The target is a putative Se/S carrier protein-like domain-containing protein from Bacillota.

Target sequence: MLYYIFFKDTKNGQELYQLMKQNGIKCTIAPTPKTEDHCCGISILFYNIEDKALIEKLILENGIEILKFYEKEKDINPNRMRFC

Starting antibody Fv: VH: EVQLVQSGAEVKKPGESLKISCKGSGYTFTDYYIGWVRQMPGKGLEWMGIIDPQDSAARYSPSFQGQVTISADKSISTAYLQWSSLKASDTAMYYCARFVLGSPRFDFWGQGTLVTVSS VL: DIQMTQSPSSLSASVGDRVTITCRASQSVGSALNWYQQKPGKAPKLLIYAASRLASGVPSRFSGSGSGTDFTLTISSLQPEDFATYYCQQLYDYPWTFGQGTKVEVK

Computed backbone of the complex, before any changes:
């Protein structure tokens, strides 16, 4: 499973990314996957669902605005991935 | 219009199990968390826990950890609160509420479910 | 746990009065504080979030202020429909505790 955090602006995404890195969470900045709900935006990809609790704490403690958490089955065929 | 509709009032005996429901409509159910709040008769509000219906990840207040189970069935836009063995002290009003994580608030509330547990 | 203490526990007021309710946190919660209104037999209703932001559909006579540990809900000119119990809630850290409530009664 791939785990995404969607944002509407880069400021909140960059701030949360730094907090997640500072807390040892394996994550990367990624293009937002195309979905029915969203076209474009900055996303953070993280790999361990167990990290979600700490990420939620970081969001709440630091007043980070997010759109949502999103989970997607890992796609082993790169041509099937869609980006804005 | 956003609505959270809870299941009807319950009268139970100590030791019985119970599962009450909260059905969301008028919005994309998996875009918001659902929280549960207890109000004992004549008392204030107590946060019990919260769930993300997208992945069923739940968090509990320490006072309720191990005492209740919070779950969701996103295919029918419904969250649940359940007890395996009710106590008389579980007599209270139980509210579900929609939570916005990115701007923390409980913006829409269900009508409440009165649970009465008496011997 | 972060404890939230409201003051006063109850007050009597007349229509048209300016009403002020305070909420104090046992440690800083930044701006992660909400206010709710609850009438007897009804679900709570969100009034204020992020300490000072007015929720959708809430009359402008309601306002919130403060940050850190000390917060205030103000009703600039009390209306008949404002007689209710008011709760603050911190959402800074789990568990998301409420204050004990403040009952606003008719004088």
């Amino acid at each position: 499973m791939l785990y995404y955090i969607f944002f509407k602006d880069t400021k909140n995404g960059q701030e949360l990314y730094q907090l997640m890195k500072q807390n040892g969470i394996k994550c990367t900045i990624a293009p937002t996957p195309k979905t029915e709900d969203h076209c474009c935006g900055i996303s953070i990809l993280f790999y361990n669902i167990e990290d979600k609790a700490l990420i939620e704490k970081l969001i709440l403690e630091n007043g980070i605005e997010i759109l949502k958490f999103y989970e997607k089955e890992k796609d082993i065929n790169p041509n099937r991935m869609r980006f804005c | 219009e956003v609505q959270l509709v809870q299941s009807g009032a319950e009268v139970k005996k100590p030791g019985e199990s119970l599962k009450i429901s909260c059905k969301g409509s008028g919005y994309t159910f998996t875009d918001y968390y659902i929280g549960w709040v207890r109000q004992m008769p004549g008392k204030g509000l107590e946060w019990m826990g919260i769930i993300d219906p997208q992945d069923s990840a739940a968090r509990y207040s320490p006072s309720f950890q191990g005492q209740v189970t919070i779950s969701a069935d996103k295919s029918i836009s419904t969250a649940y609160l359940q007890w395996s063995s009710l106590k008389a002290s579980d007599t209270a009003m139980y509210y579900c509420a929609r939570f916005v994580l990115g701007s923390p608030r409980f913006d829409f509330w269900g009508q409440g479910t009165l649970v009465t547990v008496s011997s | 746990d972060i404890q939230m203490t409201q003051s006063p526990s109850s007050l009597s007021a007349s229509v048209g009065d300016r009403v002020t309710i305070t909420c104090r946190a046992s440690q800083s919660v930044g701006s992660a504080l909400n206010w709710y209104q609850q009438k007897p037999g009804k679900a709570p209703k969100l009034l204020i979030y992020a300490a000072s932001r007015l929720a959708s559909g809430v009359p402008s006579r309601f306002s919130g202020s403060g940050s850190g540990t000390d917060f205030t809900l103000t009703i600039s000119s009390l209306q008949p429909e404002d007689f209710a119990t008011y709760y603050c809630q911190q959402l800074y850290d789990y568990p998301w505790t409420f204050g004990q409530g403040t009952k606003v009664e008719v004088k």

All structures and outcomes here come from computation, and none has been measured in an experiment.

## L:Gly30Arg + L:Tyr92His

The first variant makes two light-chain substitutions. (H: and L: mark the binder's heavy and light chains, target residues have no prefix, and each chain is numbered sequentially.) L:Gly30 in CDR-L1 has no stable contact with the target, while L:Tyr92 in CDR-L3 rests against Glu61. The variant is predicted to bind better and becomes the working design.

L:His92 keeps the Glu61 contact, and L:Arg30 just grazes Glu61 and Asn62. Elsewhere, H:Gln54 now meets Glu71 and L:Tyr94 meets Leu60. Positive charge near Glu61 may help, but neither substitution can be credited alone.

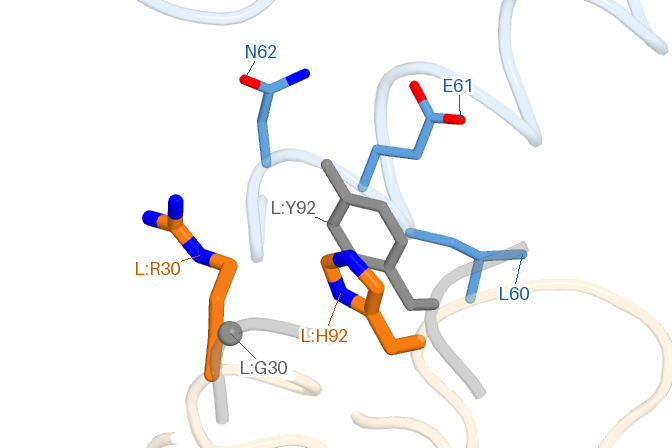
L:Gly30Arg + L:Tyr92His, with old side chains in gray, new ones in orange, and the target's Leu60, Glu61 and Asn62 in blue. The close-ups each come from a single predicted structure, whose polar contacts are dashed; a bond that most other predictions lack is treated as absent in the text.

## H:Gln54Lys

H:Gln54 in CDR-H2 lies against Glu71, on a target strand. Carrying lysine here, the binder is expected to be far weaker than the working design.

No reliable binding pose emerges. Lysine looks like a natural partner for a glutamate, so the contacts leave this loss unexplained.

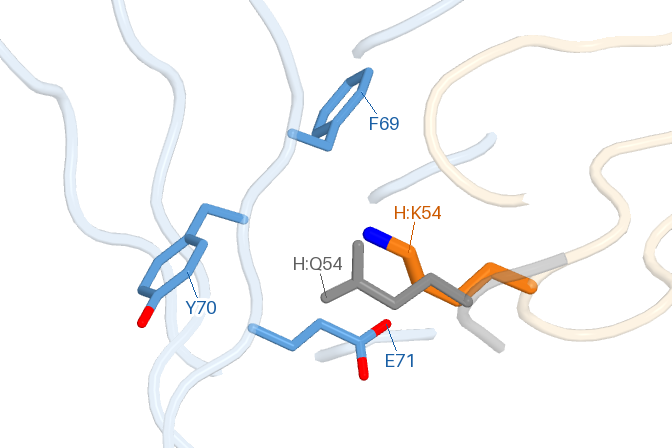
H:Gln54Lys beside the target's Phe69, Tyr70 and Glu71.

## H:Gln54Leu

The same glutamine next to Glu71 now becomes leucine. The change seems to do little to predicted binding, so the glutamine stays.

Leucine spreads across Phe69, Tyr70 and Glu71. The site apparently accepts either neutral side chain, without rewarding the extra nonpolar contact.

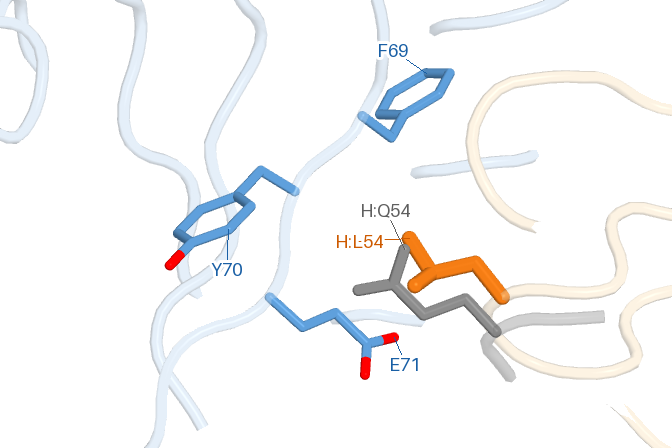
H:Gln54Leu with the target's Phe69, Tyr70 and Glu71.

## L:Tyr94Leu

L:Tyr94 in CDR-L3 touches Leu60 on the target's helix. The leucine variant is modelled to bind about equally well and is not carried forward.

Leucine makes no lasting contact with the target, which suggests that the tyrosine's contact contributes little at this stage.

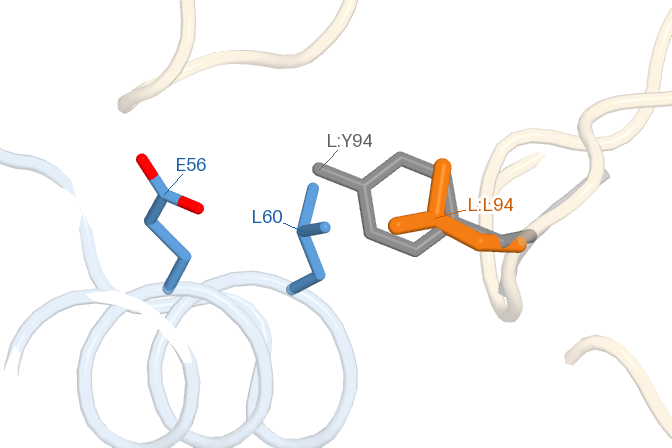
L:Tyr94Leu near the target's Glu56 and Leu60.

## H:Asp31Leu

H:Asp31 in CDR-H1 forms a salt bridge with Lys68. With leucine in its place, the binder is predicted to be much weaker than the working design.

The complex has no dependable pose. Leucine is close to aspartate in size but cannot pair with a lysine's charge, so the lost salt bridge is a likely cause.

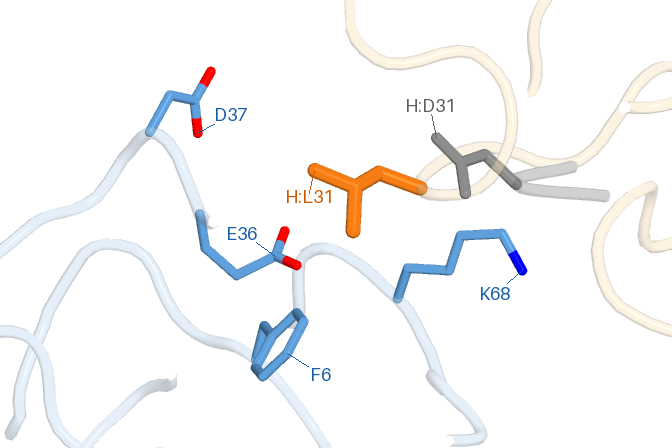
H:Asp31Leu with the target's Phe6, Glu36, Asp37 and Lys68.

## H:Gly102Asp

H:Gly102 in CDR-H3 skims the target loop formed by Ile64, Glu65 and Ile66. Changing it to aspartate seems to hurt predicted binding badly.

The binder can no longer be placed with confidence. There may be little room for a side chain here, and an acid would also risk repulsion from Glu65.

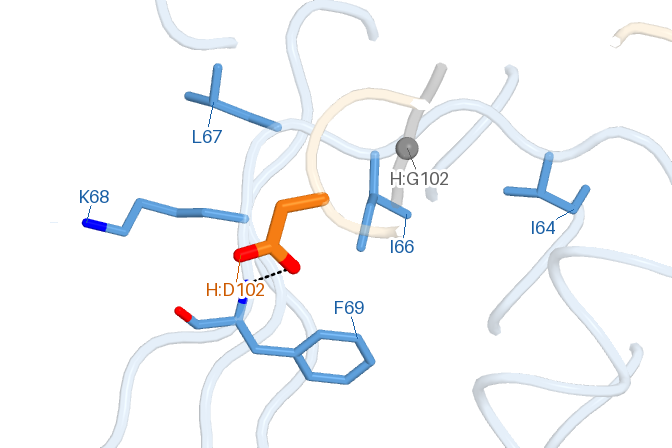
H:Gly102Asp beside the target's Ile64, Ile66, Leu67, Lys68 and Phe69.

## L:Trp96Phe

L:Trp96 in CDR-L3 sits against Leu60. The phenylalanine variant is computed to bind far better and becomes the working design.

Phenylalanine touches the same leucine, so the contacts alone do not explain the gain. Perhaps the smaller, wholly nonpolar ring fits more comfortably among the binder residues that surround Leu60.

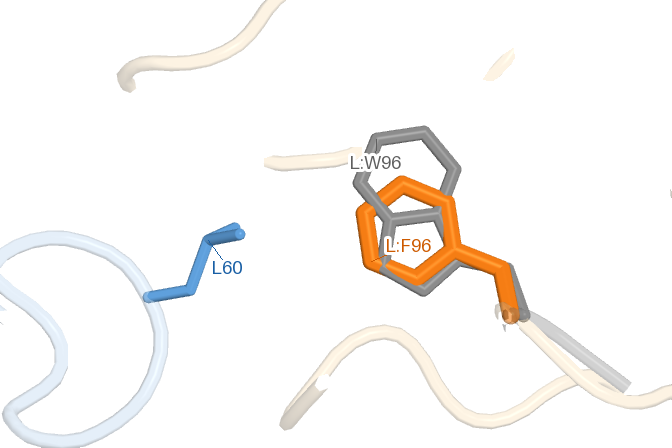
L:Trp96Phe next to the target's Leu60.

## L:His92Tyr + L:Phe96Tyr

L:His92, against Glu61, returns to tyrosine, and L:Phe96, against Leu60, gains a hydroxyl. Carrying both substitutions, the binder is expected to be far weaker than the working design.

There is no trustworthy pose to inspect. Burying a hydroxyl beside Leu60 could be costly, but the reversion at L:92 may share the blame.

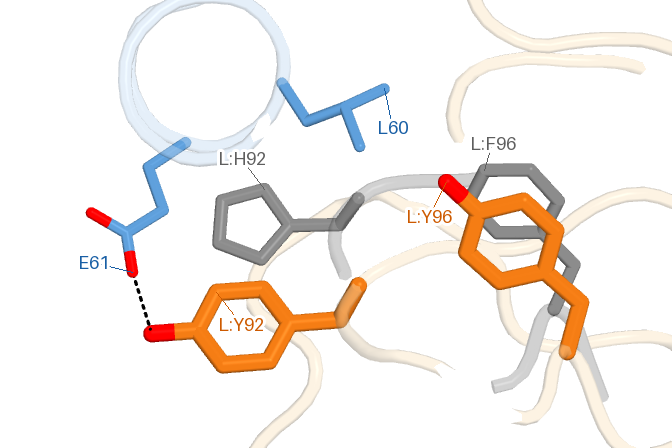
L:His92Tyr + L:Phe96Tyr with the target's Leu60 and Glu61.

## H:Asp55Asn + L:His92Phe

H:Asp55 in CDR-H2 forms a salt bridge with Lys52 but also lies near the like-charged Glu71, while L:His92 contacts Glu61. Replacing them with asparagine and phenylalanine seems to hurt modelled binding severely.

H:Asn55 gives up Lys52 and hydrogen-bonds to Glu71, and L:Phe92 stays on Glu61. H:Gln54 gains hydrogen bonds to the backbone of Phe69 and Glu71, but H:Asp52 comes close to Glu71's negative charge and H:Arg59 leaves Ala53. Either this rearrangement or the larger ring at L:92 could be responsible.

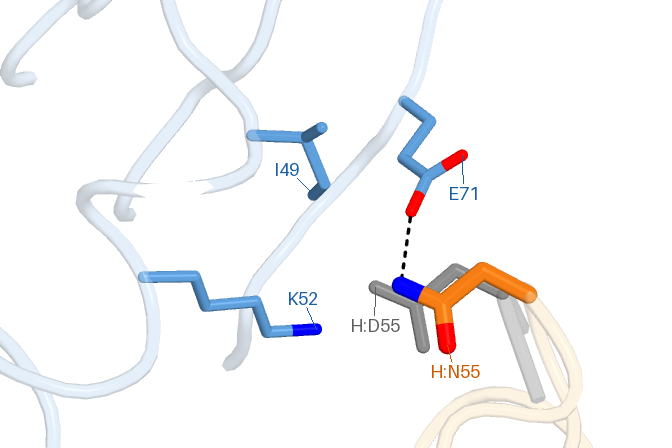
H:Asp55Asn among the target's Ile49, Lys52 and Glu71.

## H:Asp55Glu

This substitution lengthens the acid that pairs with Lys52. The variant is predicted to bind about as well as the working design, which keeps its aspartate.

Glutamate loses the salt bridge, leans on Ile49 and remains near Glu71. New hydrogen bonds join H:Gln54 to Glu71 and the H:Gly102 backbone to that of Ile66, while H:Asp52 nears the like-charged Glu56 and H:Arg59 leaves Ala53. Gains and losses may cancel, and this particular salt bridge looks replaceable.

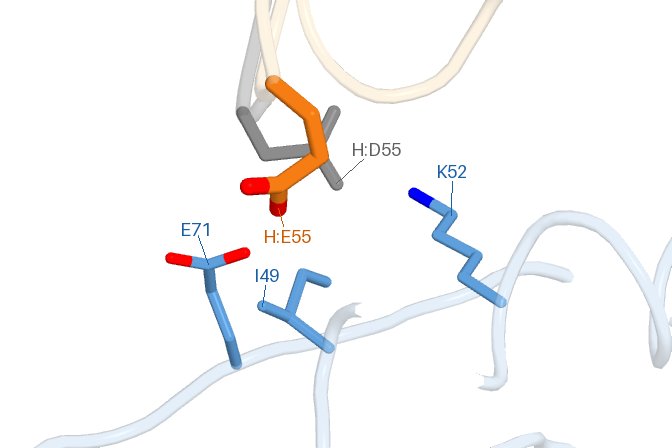
H:Asp55Glu among the target's Ile49, Lys52 and Glu71.

## L:Leu91Tyr

L:Leu91 in CDR-L3 only brushes Leu60. With tyrosine here, the binder is computed to be much weaker than the working design.

Tyrosine makes no more contact than leucine did, while H:Leu101 loses Ile59 and H:Gln54 loses Glu71. The bulky ring probably acts indirectly, by disturbing how the heavy-chain loops meet the target.

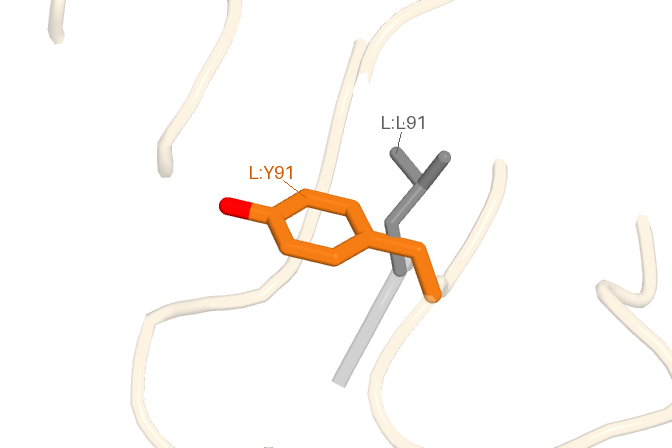
L:Leu91Tyr, with no target residue close enough to be drawn.

## L:His92Lys

Lysine replaces the histidine lying against Glu61. The change seems to leave predicted binding where it was, and the histidine is retained.

Lysine forms no salt bridge and only grazes Leu60 and Glu61, while H:Gln54 gains a hydrogen bond to the Glu71 backbone. A flexible side chain may gain little from an opposite charge it never firmly engages.

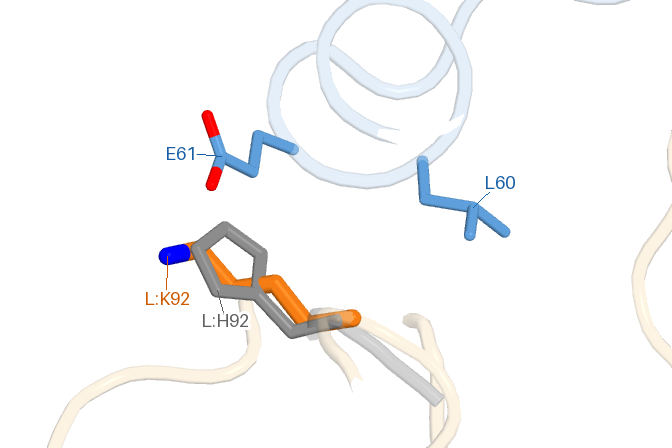
L:His92Lys near the target's Leu60 and Glu61.

## H:Asp31Glu + H:Gly102Asn

One substitution extends the acid paired with Lys68, and the other adds a side chain where glycine skims Ile64, Glu65 and Ile66. The variant is expected to bind worse than the working design.

H:Glu31 has no stable target contact, whereas H:Asn102 rests on Glu65 and hydrogen-bonds to the Ile66 backbone. Losing the Lys68 salt bridge would fit the H:Asp31Leu result, although replacing the glycine may carry its own cost.

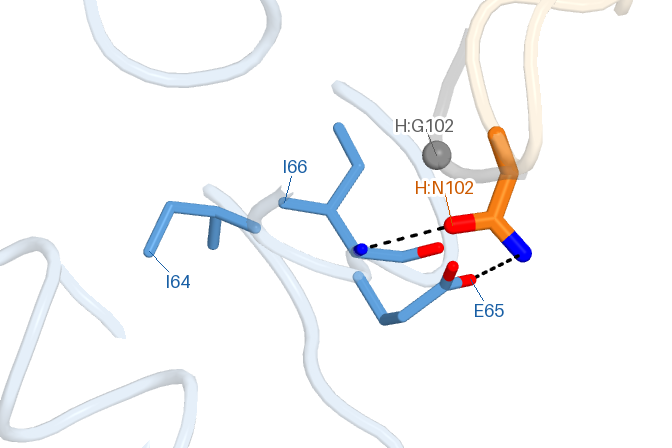
H:Gly102Asn beside the target's Ile64, Glu65 and Ile66.

## L:Arg30Glu

L:Arg30 is in light contact with Glu61 and Asn62, and glutamate reverses its charge. Carrying this substitution, the binder is predicted to be far weaker than the working design.

No convincing pose is found. Repulsion from Glu61 is a plausible reason, since charges can interact without close packing.

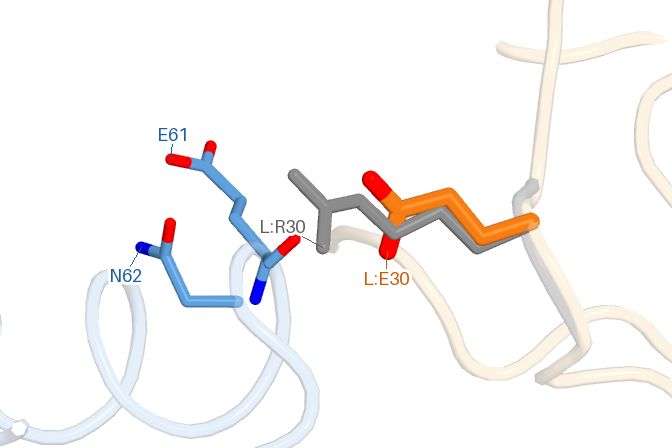
L:Arg30Glu laid onto the earlier design's pose, with the target's Glu61 and Asn62.

## L:Asp93Thr

L:Asp93 in CDR-L3 forms a salt bridge with Lys57 but sits close to the negative Glu61. The change to threonine seems to help predicted binding, and this variant becomes the working design.

Threonine nestles against Glu61 and hydrogen-bonds to it. L:Arg30 settles onto Asn62, and H:Gln54 hydrogen-bonds to the backbone of Phe69 and Glu71. Turning a repulsion into a hydrogen bond apparently outweighs the lost salt bridge.

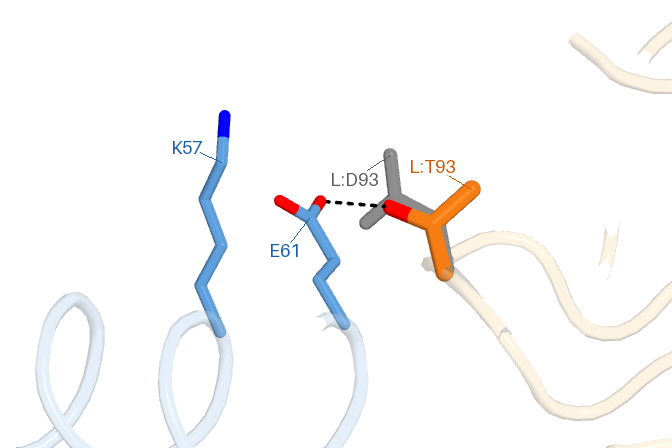
L:Asp93Thr with the target's Lys57 and Glu61.

## L:His92Val

L:His92 now both touches Glu61 and shares a backbone-to-backbone hydrogen bond with it. The valine variant is modelled to bind about equally well, so the histidine stays.

Valine makes only slight contact with Leu60 and Glu61, and L:Thr93 no longer packs against Glu61. However, L:Arg30 gains hydrogen bonds to the backbone of Leu60 and Glu61, which may compensate.

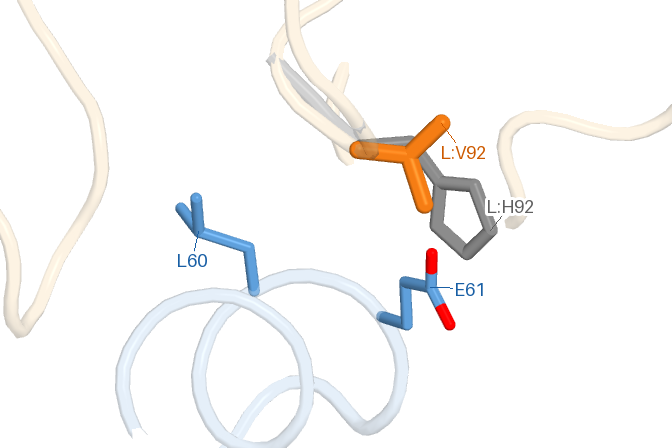
L:His92Val near the target's Leu60 and Glu61.

## H:Asp55Asn + H:Pro104Ile

H:Asp55 pairs with Lys52, and H:Pro104 in CDR-H3 lies against Leu60. Changing them to asparagine and isoleucine seems to hurt computed binding greatly.

H:Ile104 still meets Leu60, but H:Asn55 only brushes Ile49 and Lys52. H:Gln54 loses its hydrogen bonds to the target backbone and H:Arg59 leaves Ala53, though H:Gly102 gains a backbone hydrogen bond with Ile66. Both asparagine variants fare poorly while glutamate is tolerated, hinting that negative charge matters at H:55. Neither isolates that substitution, however, and losing proline's rigidity could also matter.

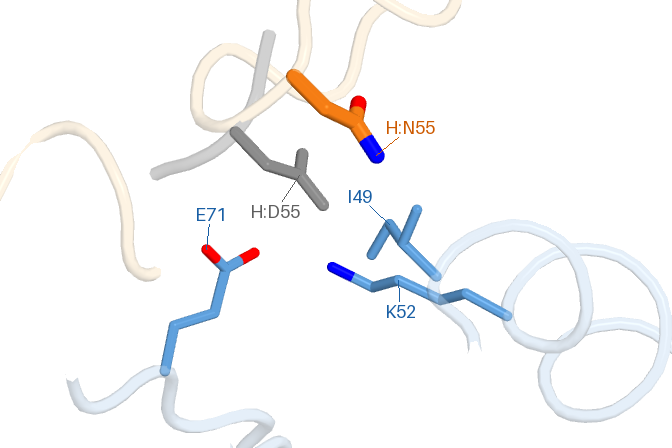
H:Asp55Asn with the target's Ile49, Lys52 and Glu71.

## What the predictions favor

The best design overall carries L:Gly30Arg + L:Tyr92His + L:Asp93Thr + L:Trp96Phe. It is predicted to bind far better than the starting design, with a confidently modelled interface.

Final sequence: VH: EVQLVQSGAEVKKPGESLKISCKGSGYTFTDYYIGWVRQMPGKGLEWMGIIDPQDSAARYSPSFQGQVTISADKSISTAYLQWSSLKASDTAMYYCARFVLGSPRFDFWGQGTLVTVSS VL: DIQMTQSPSSLSASVGDRVTITCRASQSVRSALNWYQQKPGKAPKLLIYAASRLASGVPSRFSGSGSGTDFTLTISSLQPEDFATYYCQQLHTYPFTFGQGTKVEVK

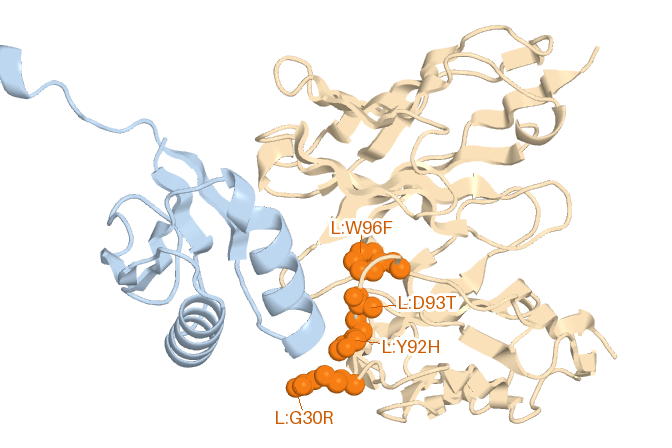
The final complex, with the target in pale blue, the binder in pale orange and the side chains that differ from the start as orange spheres.

The predictions favor a nonpolar center built around the target's Leu60. H:Leu101 covers it along with Ile59, Ile66 and Phe69, supported by H:Pro104, L:Tyr94 and L:Phe96. At L:96, phenylalanine is strongly preferred to tryptophan.

Around that center, they favor complementary charges: H:Asp31 for Lys68, H:Asp52 and H:Asp55 for Lys52, and H:Arg59 for Glu56, which also takes hydrogen bonds from H:Tyr33 and L:Tyr94. H:55 tolerates either acid, and H:54 accepts neutral glutamine or leucine. Near Glu61, the preference is for a small, neutral hydrogen-bonding residue at L:93 and arginine over glutamate at L:30, while histidine, lysine and valine perform similarly at L:92.

The choices to avoid are acids near Glu61 or at H:102, lysine at H:54, a bulky ring at L:91 and losing the aspartate at H:31. Asparagine at H:55 or H:102, isoleucine at H:104, tyrosine at L:96 and phenylalanine or tyrosine at L:92 also look risky, although that evidence comes only from paired substitutions.